The surface that the binder came to cover on this bacterial AlpA family phage regulatory protein was part loop and part helix. It took in a loop rich in isoleucine and proline, a few residues near the N-terminus, and a helical stretch near the C-terminus that mixed acidic, hydrophobic and polar side chains.

Target sequence: MSELRLYRLADIIGDKKQGIKPIIPVGRSSWYRGVQDGRYPKPVMLTKATPAWRSDEIDALIEKVSQESAAQR

Starting nanobody: DVQLQESGGGLVQAGGSLRLSCAASGSGFNANHIGWWRQAPGKEREFVARINIRDYTKLADSVKGRFTISIDSAENTLALQMNRLKPEDTAVYYCFAWARRFYWGQGTQVTVSS

Co-folded model of the target and the binder:
Amino acid sequence: MSELRLYRLADIIGDKKQGIKPIIPVGRSSWYRGVQDGRYPKPVMLTKATPAWRSDEIDALIEKVSQESAAQR
Amino acid sequence: DVQLQESGGGLVQAGGSLRLSCAASGSGFNANHIGWWRQAPGKEREFVARINIRDYTKLADSVKGRFTISIDSAENTLALQMNRLKPEDTAVYYCFAWARRFYWGQGTQVTVSS
Repeated sequence: MSELRLYRLADIIGDKKQGIKPIIPVGRSSWYRGVQDGRYPKPVMLTKATPAWRSDEIDALIEKVSQESAAQR
Repeated sequence: DVQLQESGGGLVQAGGSLRLSCAASGSGFNANHIGWWRQAPGKEREFVARINIRDYTKLADSVKGRFTISIDSAENTLALQMNRLKPEDTAVYYCFAWARRFYWGQGTQVTVSS
């Protein structure tokens, strides 16, 4: 069974202050707009104030965007 | 802009191995994701392997245990080591990079004969 990881926001969009490179090359407001619009996965709440994102859903997002690019060739 | 060039394709017997390489112009391998897709005749392009900017790798289920993806930062190349090749691995293999945009190579043919 594959290990599921949970990503915090900084793990996804990066954090220059902490030296964390982005997995998804968008800014914070663009990320949350995408979540609101259903383009990006909704968070799982670790606590009532602590959002996290499932790694399998982030991988699926990457695959979806990559597939869309491949189809446009 | 980034230009990608694949090499290493060819004809190989089933059970054999090939190593594909992808060279990037400039700083192309500072991309958020880089990897390989393939397309067999009459089929849609399918994912093979990727490595992200954090060095996390992902392989398609159909190639796990047989293929390995790596970056040679000294040579600024992406490699795909393909072992235990099967006829169903026959395809054109495309290198890709995703940064602000997607960049695709022109492809290299891999043919696995039985």

All structures and binding effects described here were predicted by computation, and none was measured in a laboratory. Numbering runs sequentially along each chain, without an antibody scheme. Each mutant was made from the working design, the best one up to that point, and mutations always refer to the binder.

## Mutant 1: R54V and F102L

Swapping in R54V in CDR2 and F102L in CDR3 gave a weaker predicted binder. Neither this mutant nor the starting design could be placed reliably on the target, so contacts offered no explanation. Both mutations were dropped.

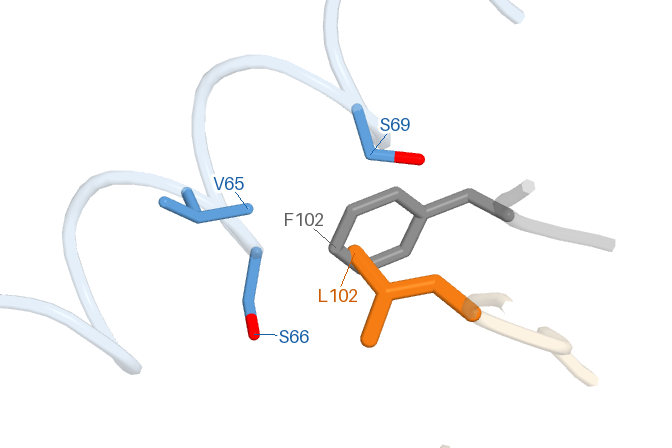
F102L is shown with target Val65, Ser66 and Ser69, with the old side chain in gray, the new one in orange and target residues in blue. Dashes in these pictures mark polar contacts in a single prediction; the text goes by what most predictions agree on, which may be fewer bonds.

## Mutant 2: Y56W

When the binder carried Y56W in CDR2, its predicted affinity held steady. The binding mode remained uncertain with either aromatic side chain, and Tyr56 stayed.

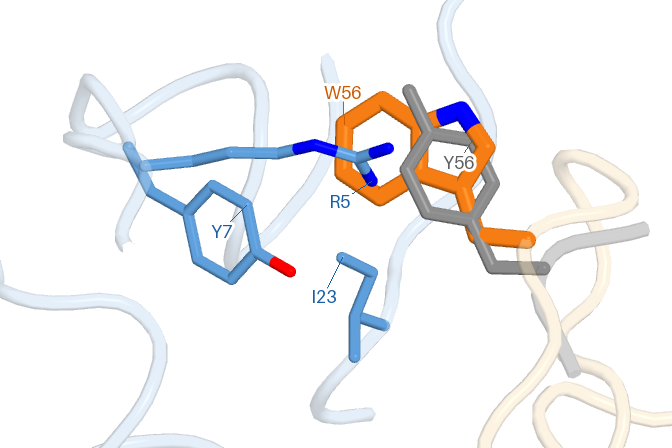
Y56W is shown with target Arg5, Tyr7 and Ile23.

## Mutant 3: R50L

The modelled interaction between the target and the R50L mutant suffered. Leucine removed a positive charge from CDR2, but without a dependable structure the loss could not be traced to a contact. Arg50 was retained.

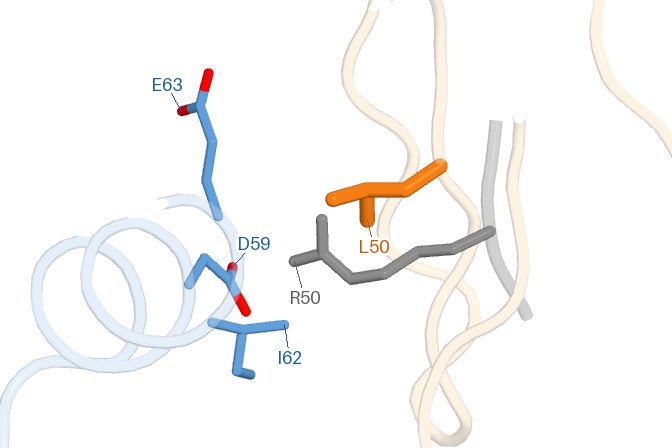
R50L is shown with target Asp59, Ile62 and Glu63.

## Mutant 4: N32A

With N32A in CDR1, predicted binding improved. The nanobody now took up a well-defined position, with Ala32 resting against target Ile23 and Pro25. A methyl group probably suited this hydrophobic loop better than the larger, polar amide of asparagine. This became the working design.

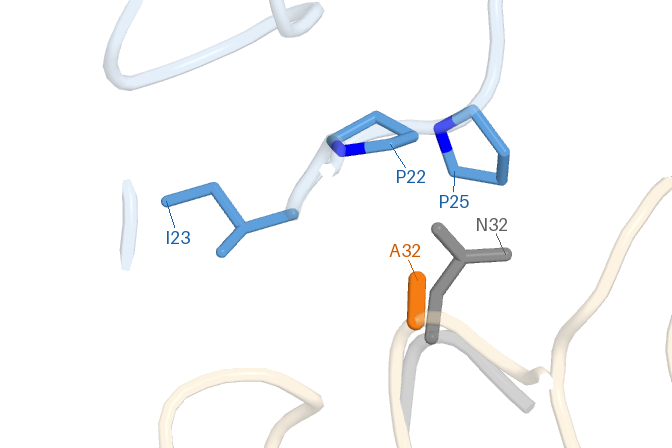
N32A is shown with target Pro22, Ile23 and Pro25.

## Mutant 5: A32P, I53S and R54N

Swapping in A32P, I53S and R54N left a far weaker predicted binder, which was discarded. Beforehand, Ala32 had met the target loop, Ile53 had leaned on target Lys21, and Arg54 had hydrogen-bonded to the backbone of target Asp11 and Lys21. Afterwards the binder had no settled position. Proline may have distorted CDR1, or asparagine may have lacked arginine's reach, but the effects could not be separated.

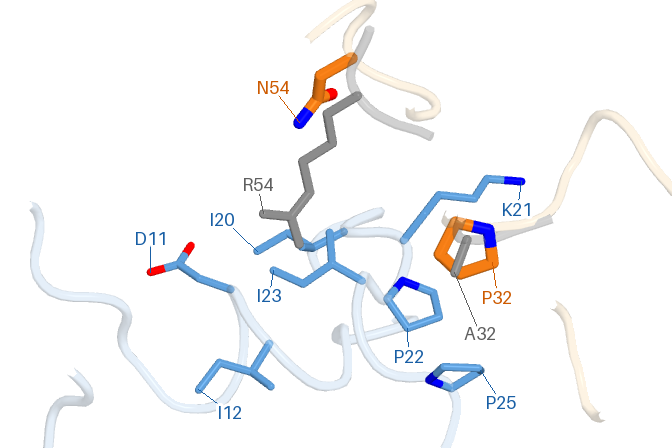
R54N and A32P are laid onto the earlier design's pose, with target Asp11, Ile12, Ile20 to Ile23 and Pro25.

## Mutant 6: I53S and Y56R

When the binder carried I53S and Y56R in CDR2, its predicted affinity rose. Ser53 kept the contact with target Lys21 and added a hydrogen bond to the backbone of target Pro22. Position 56 went from grazing target Arg5 to grazing target Tyr7. Binder His33 and Arg50 lost their packing against target Ile23 and Ile62, respectively. The new hydrogen bond was a plausible source of the gain, although neither mutation was tested alone. Both were carried forward.

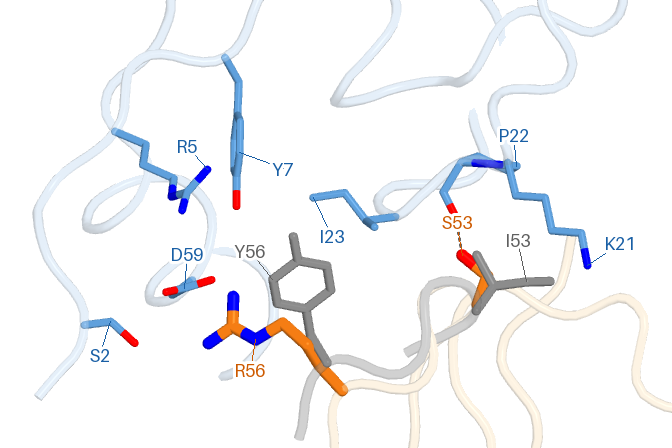
I53S and Y56R are shown with target residues including Arg5, Tyr7, Lys21 and Pro22.

## Mutant 7: W98F

The modelled interaction with the W98F mutant suffered badly. Trp98 in CDR3 had spanned target Ile24 and Pro25 in the loop and Ile62 and Val65 in the helix. With phenylalanine, no reliable complex emerged, perhaps because the smaller ring could not bridge the two hydrophobic surfaces. Trp98 stayed.

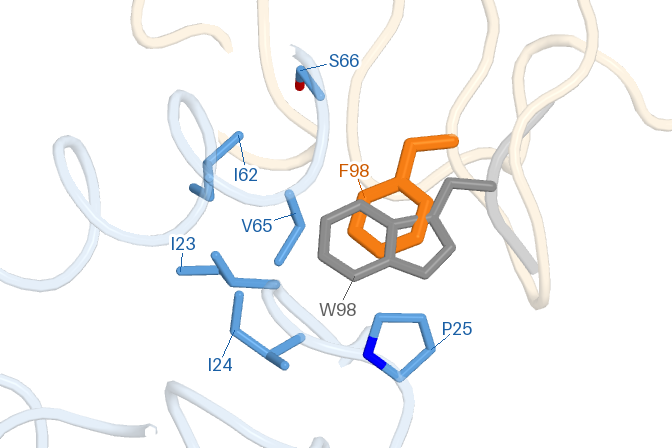
W98F is shown with target residues including Ile24, Pro25, Ile62 and Val65.

## Mutant 8: F102W

With F102W, predicted binding weakened. Both rings lay against target Val65, Ser66 and Ser69, so the contacts did not explain the difference. The bulkier indole may have fitted this helical face less comfortably, and Phe102 was kept.

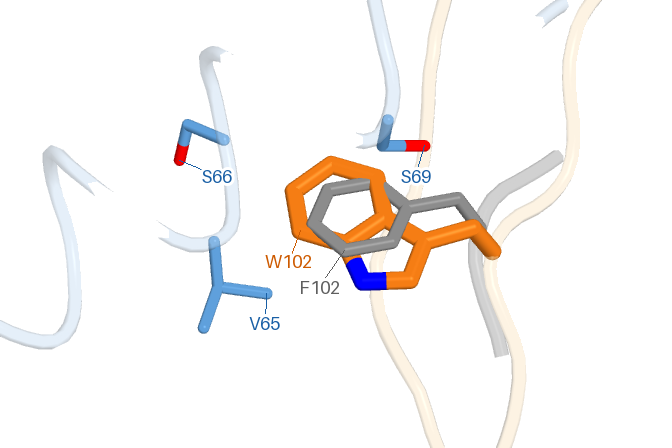
F102W is shown with target Val65, Ser66 and Ser69.

## Mutant 9: H33N and R100L

Swapping in H33N in CDR1 and R100L in CDR3 produced a weaker predicted binder. Asn33 preserved histidine's hydrogen bond to the backbone of target Ile23 and its contact with target Ile62, while Leu100 gave up a glancing contact with target Pro25. Binder Arg50 gained a salt bridge to target Asp59 and contact with Ile62, and binder Asn52 replaced Arg54 against target Ile23. These shifts did not clearly account for the decline, and the pair was dropped.

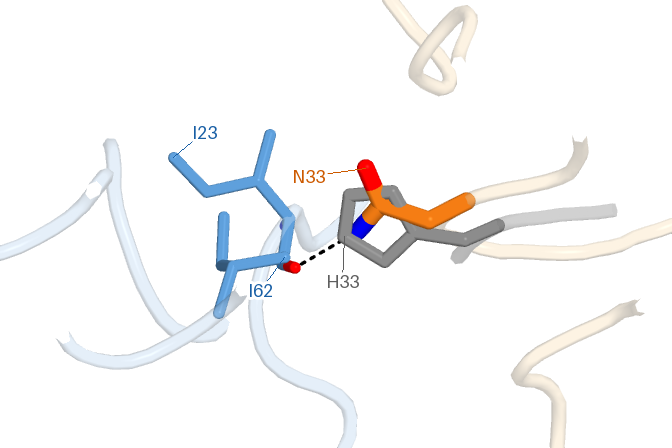
H33N is shown with target Ile23 and Ile62.

## Mutant 10: F102G

When the binder carried F102G, its predicted affinity fell sharply. The ring that had covered target Val65, Ser66 and Ser69 was gone, and the binder could no longer be placed with confidence. Lost packing and a more flexible CDR3 were both likely contributors. Phe102 remained.

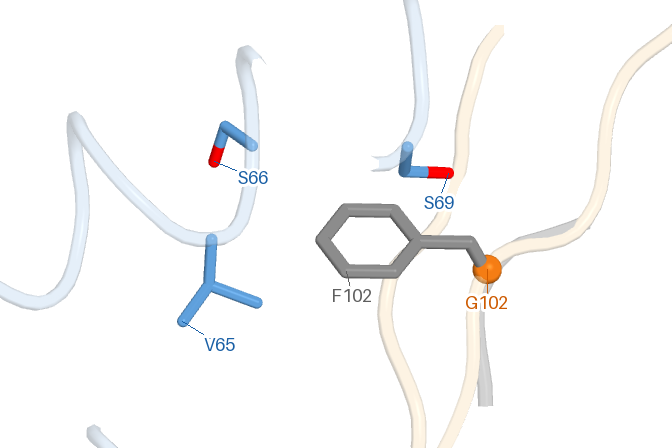
F102G is laid onto the earlier design's pose, with target Val65, Ser66 and Ser69.

## Mutant 11: W98Y, R100N and F102Y

The computed interaction suffered heavily in the mutant combining W98Y, R100N and F102Y. Both CDR3 aromatics that had met target Val65 were replaced, as was the peripheral Arg100, and the binding mode became uncertain. Given the W98F result, losing the indole may have been sufficient, though this mutant could not show that. None of the three was kept.

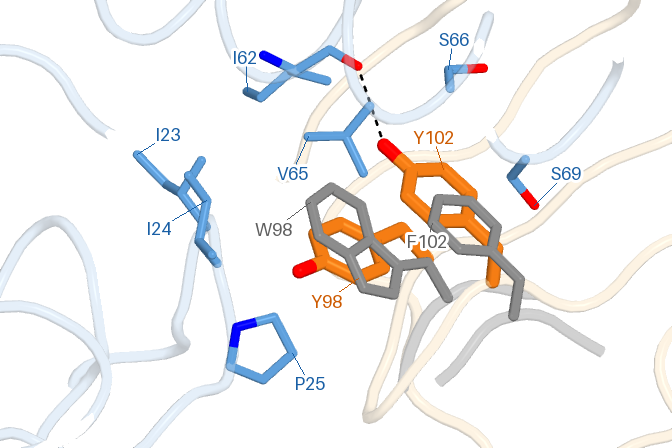
F102Y and W98Y are shown with target Ile23 to Pro25, Ile62, Val65, Ser66 and Ser69.

## Mutant 12: H33Q

With H33Q, predicted binding improved. Like histidine, Gln33 hydrogen-bonded to the backbone of target Ile23 and lay against target Ile62. Binder Ala32 now also reached target Ile24, and binder Arg50 gained a salt bridge to target Asp59 and contact with Ile62, while binder Arg54 left target Ile23.

The same Arg50 contacts had appeared in the unsuccessful mutant containing H33N, so they were unlikely to be the whole explanation. Glutamine's length and flexibility may have let it make the hydrogen bond with less strain. H33Q joined the working design.

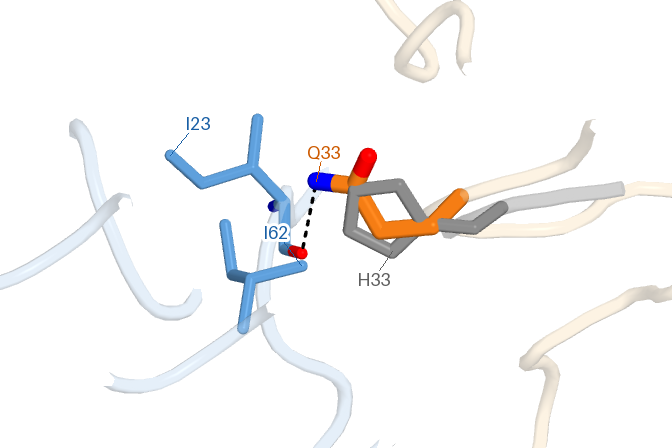
H33Q is shown with target Ile23 and Ile62.

## Mutant 13: R50N and F102I

Swapping in R50N and F102I gave a weaker predicted binder. Arg50 had formed salt bridges with target Asp59 and Glu63 and touched Ile62, whereas Asn50 made no lasting contact. Ile102 still met target Val65 and Ser69 but missed Ser66, and binder Ala32 lost target Ile24. Either mutation could have been costly, and both were set aside.

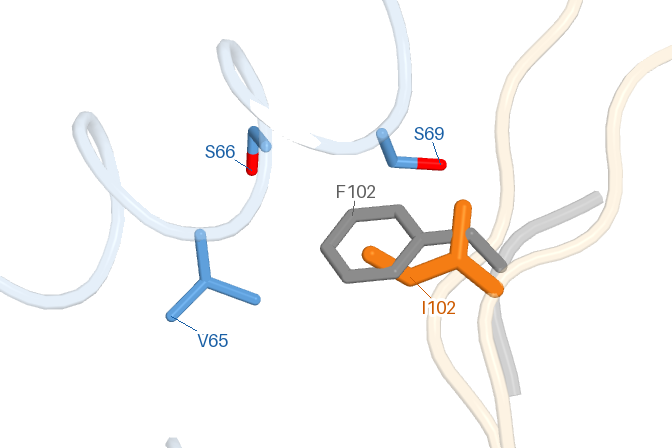
F102I is shown with target Val65, Ser66 and Ser69.

## Mutant 14: K58R

When the binder carried K58R in CDR2, its predicted affinity stayed about level. Arginine kept lysine's salt bridge to target Glu63 and added packing and a salt bridge with target Asp59. Binder Arg50 already paired with both acids, which may have limited the value of further pairing. Lys58 stayed.

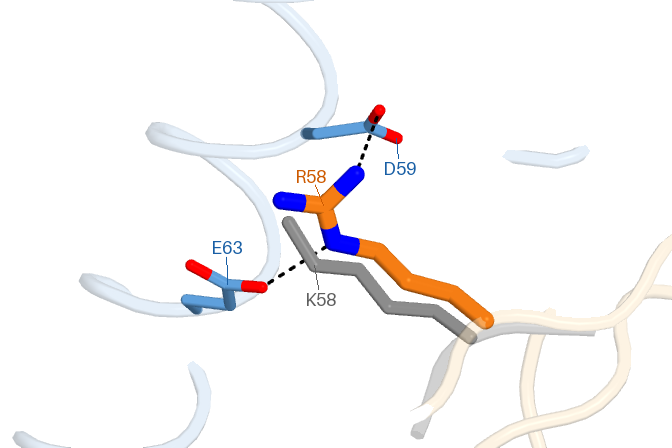
K58R is shown with target Asp59 and Glu63.

## Mutant 15: G28I, F29D and A99K

The modelled interaction benefited from combining G28I and F29D in CDR1 with A99K in CDR3. Position 28 had no stable target contact before or after, Asp29 newly brushed target Lys21, and Lys99 skimmed target Pro25 as alanine had. In the binder's framework, Phe47 gained contact with target Glu63, while Arg45 and Trp104 lost packing against target Arg73 and Ser69, respectively. Binder Ala32 also lost target Ile24.

These contacts did not explain the gain, which may have reflected loop shape or charge. All three mutations entered the working design.

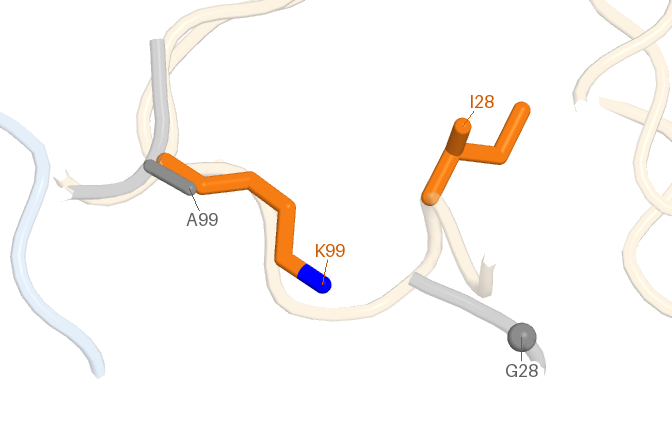
A99K and G28I are shown, with no target residue near enough to be drawn.

## Mutant 16: A32G and R50H

With A32G and R50H, predicted binding weakened greatly, and the complex was no longer well defined. Glycine removed the methyl group that had met target Ile23 and Pro25. Histidine, shorter than arginine and mostly uncharged, was probably a poor partner for target Asp59 and Glu63. Their separate costs were unknown, and both were rejected.

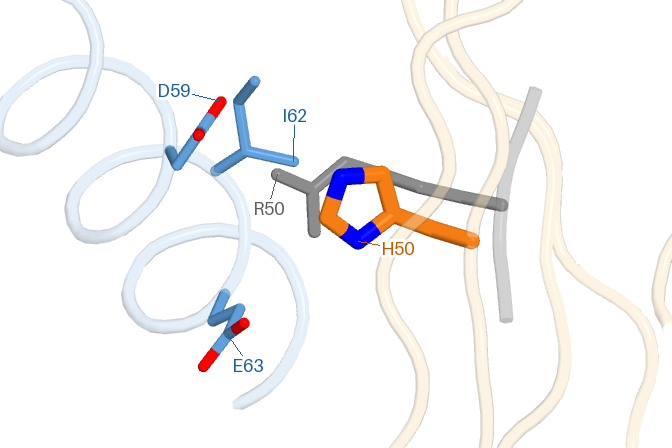
R50H is shown with target Asp59, Ile62 and Glu63.

## Mutant 17: R54H and K58R

Swapping in R54H and K58R left the binder predicted to bind much like the working design. His54 kept the hydrogen bond to the backbone of target Lys21, lost the one to Asp11, and shifted its packing from target Asp11 and Ile20 to Lys21 and Ile23. Lys58 by now bridged to both target Asp59 and Glu63, whereas Arg58 bridged only to Glu63 while still touching Asp59. The pair seemed tolerated but was not adopted.

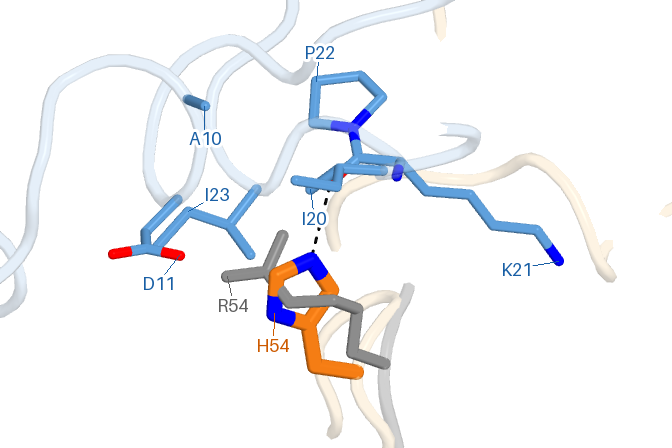
R54H is shown with target Ala10, Asp11 and Ile20 to Ile23.

## Mutant 18: R50M

When the binder carried R50M, its predicted affinity fell steeply. Methionine preserved the contact with target Ile62 but lost the salt bridges to Asp59 and Glu63. Binder Phe47, Arg54 and Lys58 also lost some packing, although Arg45 and Trp104 regained theirs. This single mutation suggested that position 50 needed charge as well as a long side chain. Arg50 stayed.

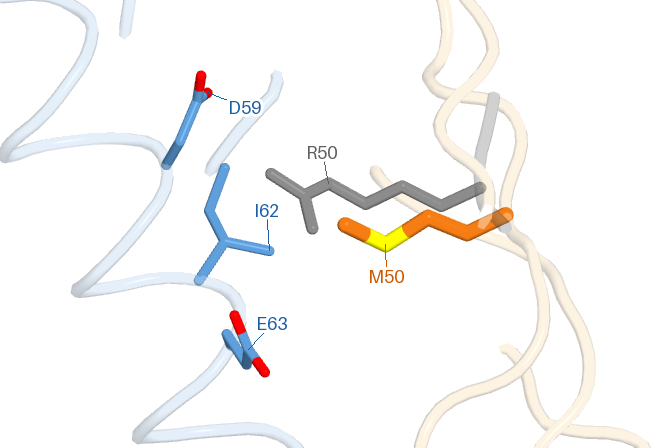
R50M is shown with target Asp59, Ile62 and Glu63.

## Mutant 19: R54H, T57P and K58R

The computed interaction suffered in the mutant carrying R54H, T57P and K58R. His54 rearranged as before, and Arg58 paired with both target Asp59 and Glu63. Binder Phe47 lost target Glu63, while binder Trp104 gained packing against target Ser69. Neither Thr57 nor Pro57 held a target contact, but the other two mutations had been neutral together, so proline probably caused the decline by constraining the CDR2 backbone. The working design was unchanged.

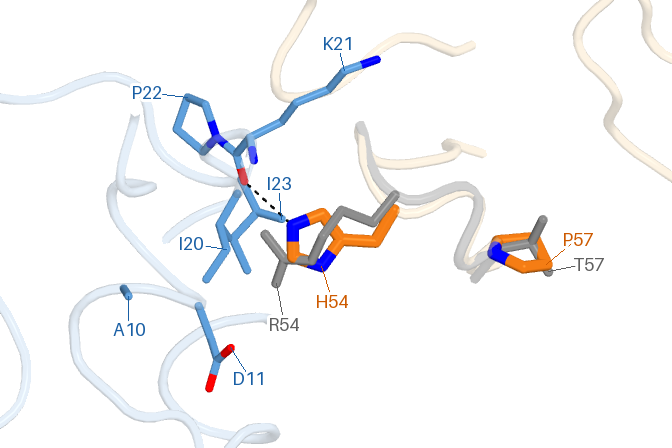
R54H and T57P are shown with target Ala10, Asp11 and Ile20 to Ile23.

## The resulting design

The best design was mutant 15, which differed from the start by G28I, F29D, N32A, H33Q, I53S, Y56R and A99K. It was predicted to bind far better than the starting nanobody, and its interface was modelled with confidence.

Final sequence: DVQLQESGGGLVQAGGSLRLSCAASGSIDNAAQIGWWRQAPGKEREFVARINSRDRTKLADSVKGRFTISIDSAENTLALQMNRLKPEDTAVYYCFAWKRRFYWGQGTQVTVSS

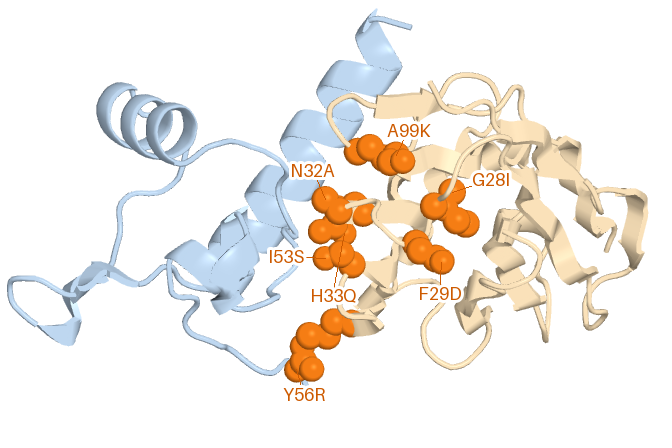
The whole final complex is shown with the target in pale blue, the binder in pale orange and the side chains that differ from the start as orange spheres.

## What the predictions favored

The predictions favored a binder that held the target's hydrophobic loop and its helix together. In the binder, tryptophan at 98 spanned both, and phenylalanine at 102 covered the helix around target Val65. Arginine at 50 paired with target Asp59 and Glu63, supported by lysine or arginine at 58. Binder framework residues Trp37, Arg45, Phe47 and Trp104 also lined the helix but were never varied.

Against the loop, the predictions favored a small hydrophobic alanine at binder position 32 and side chains able to hydrogen-bond to the target backbone: glutamine at 33, serine at 53, and arginine or histidine at 54. Ser53 helped only in a pair with Arg56, and Ile28, Asp29 and Lys99 only as a group, so their individual value remained open.

The predictions argued against removing the charge at binder position 50, shrinking the ring at 98, enlarging or deleting the ring at 102, and placing proline at 57. Proline and glycine at 32 also warranted caution, although each was tried only alongside other mutations.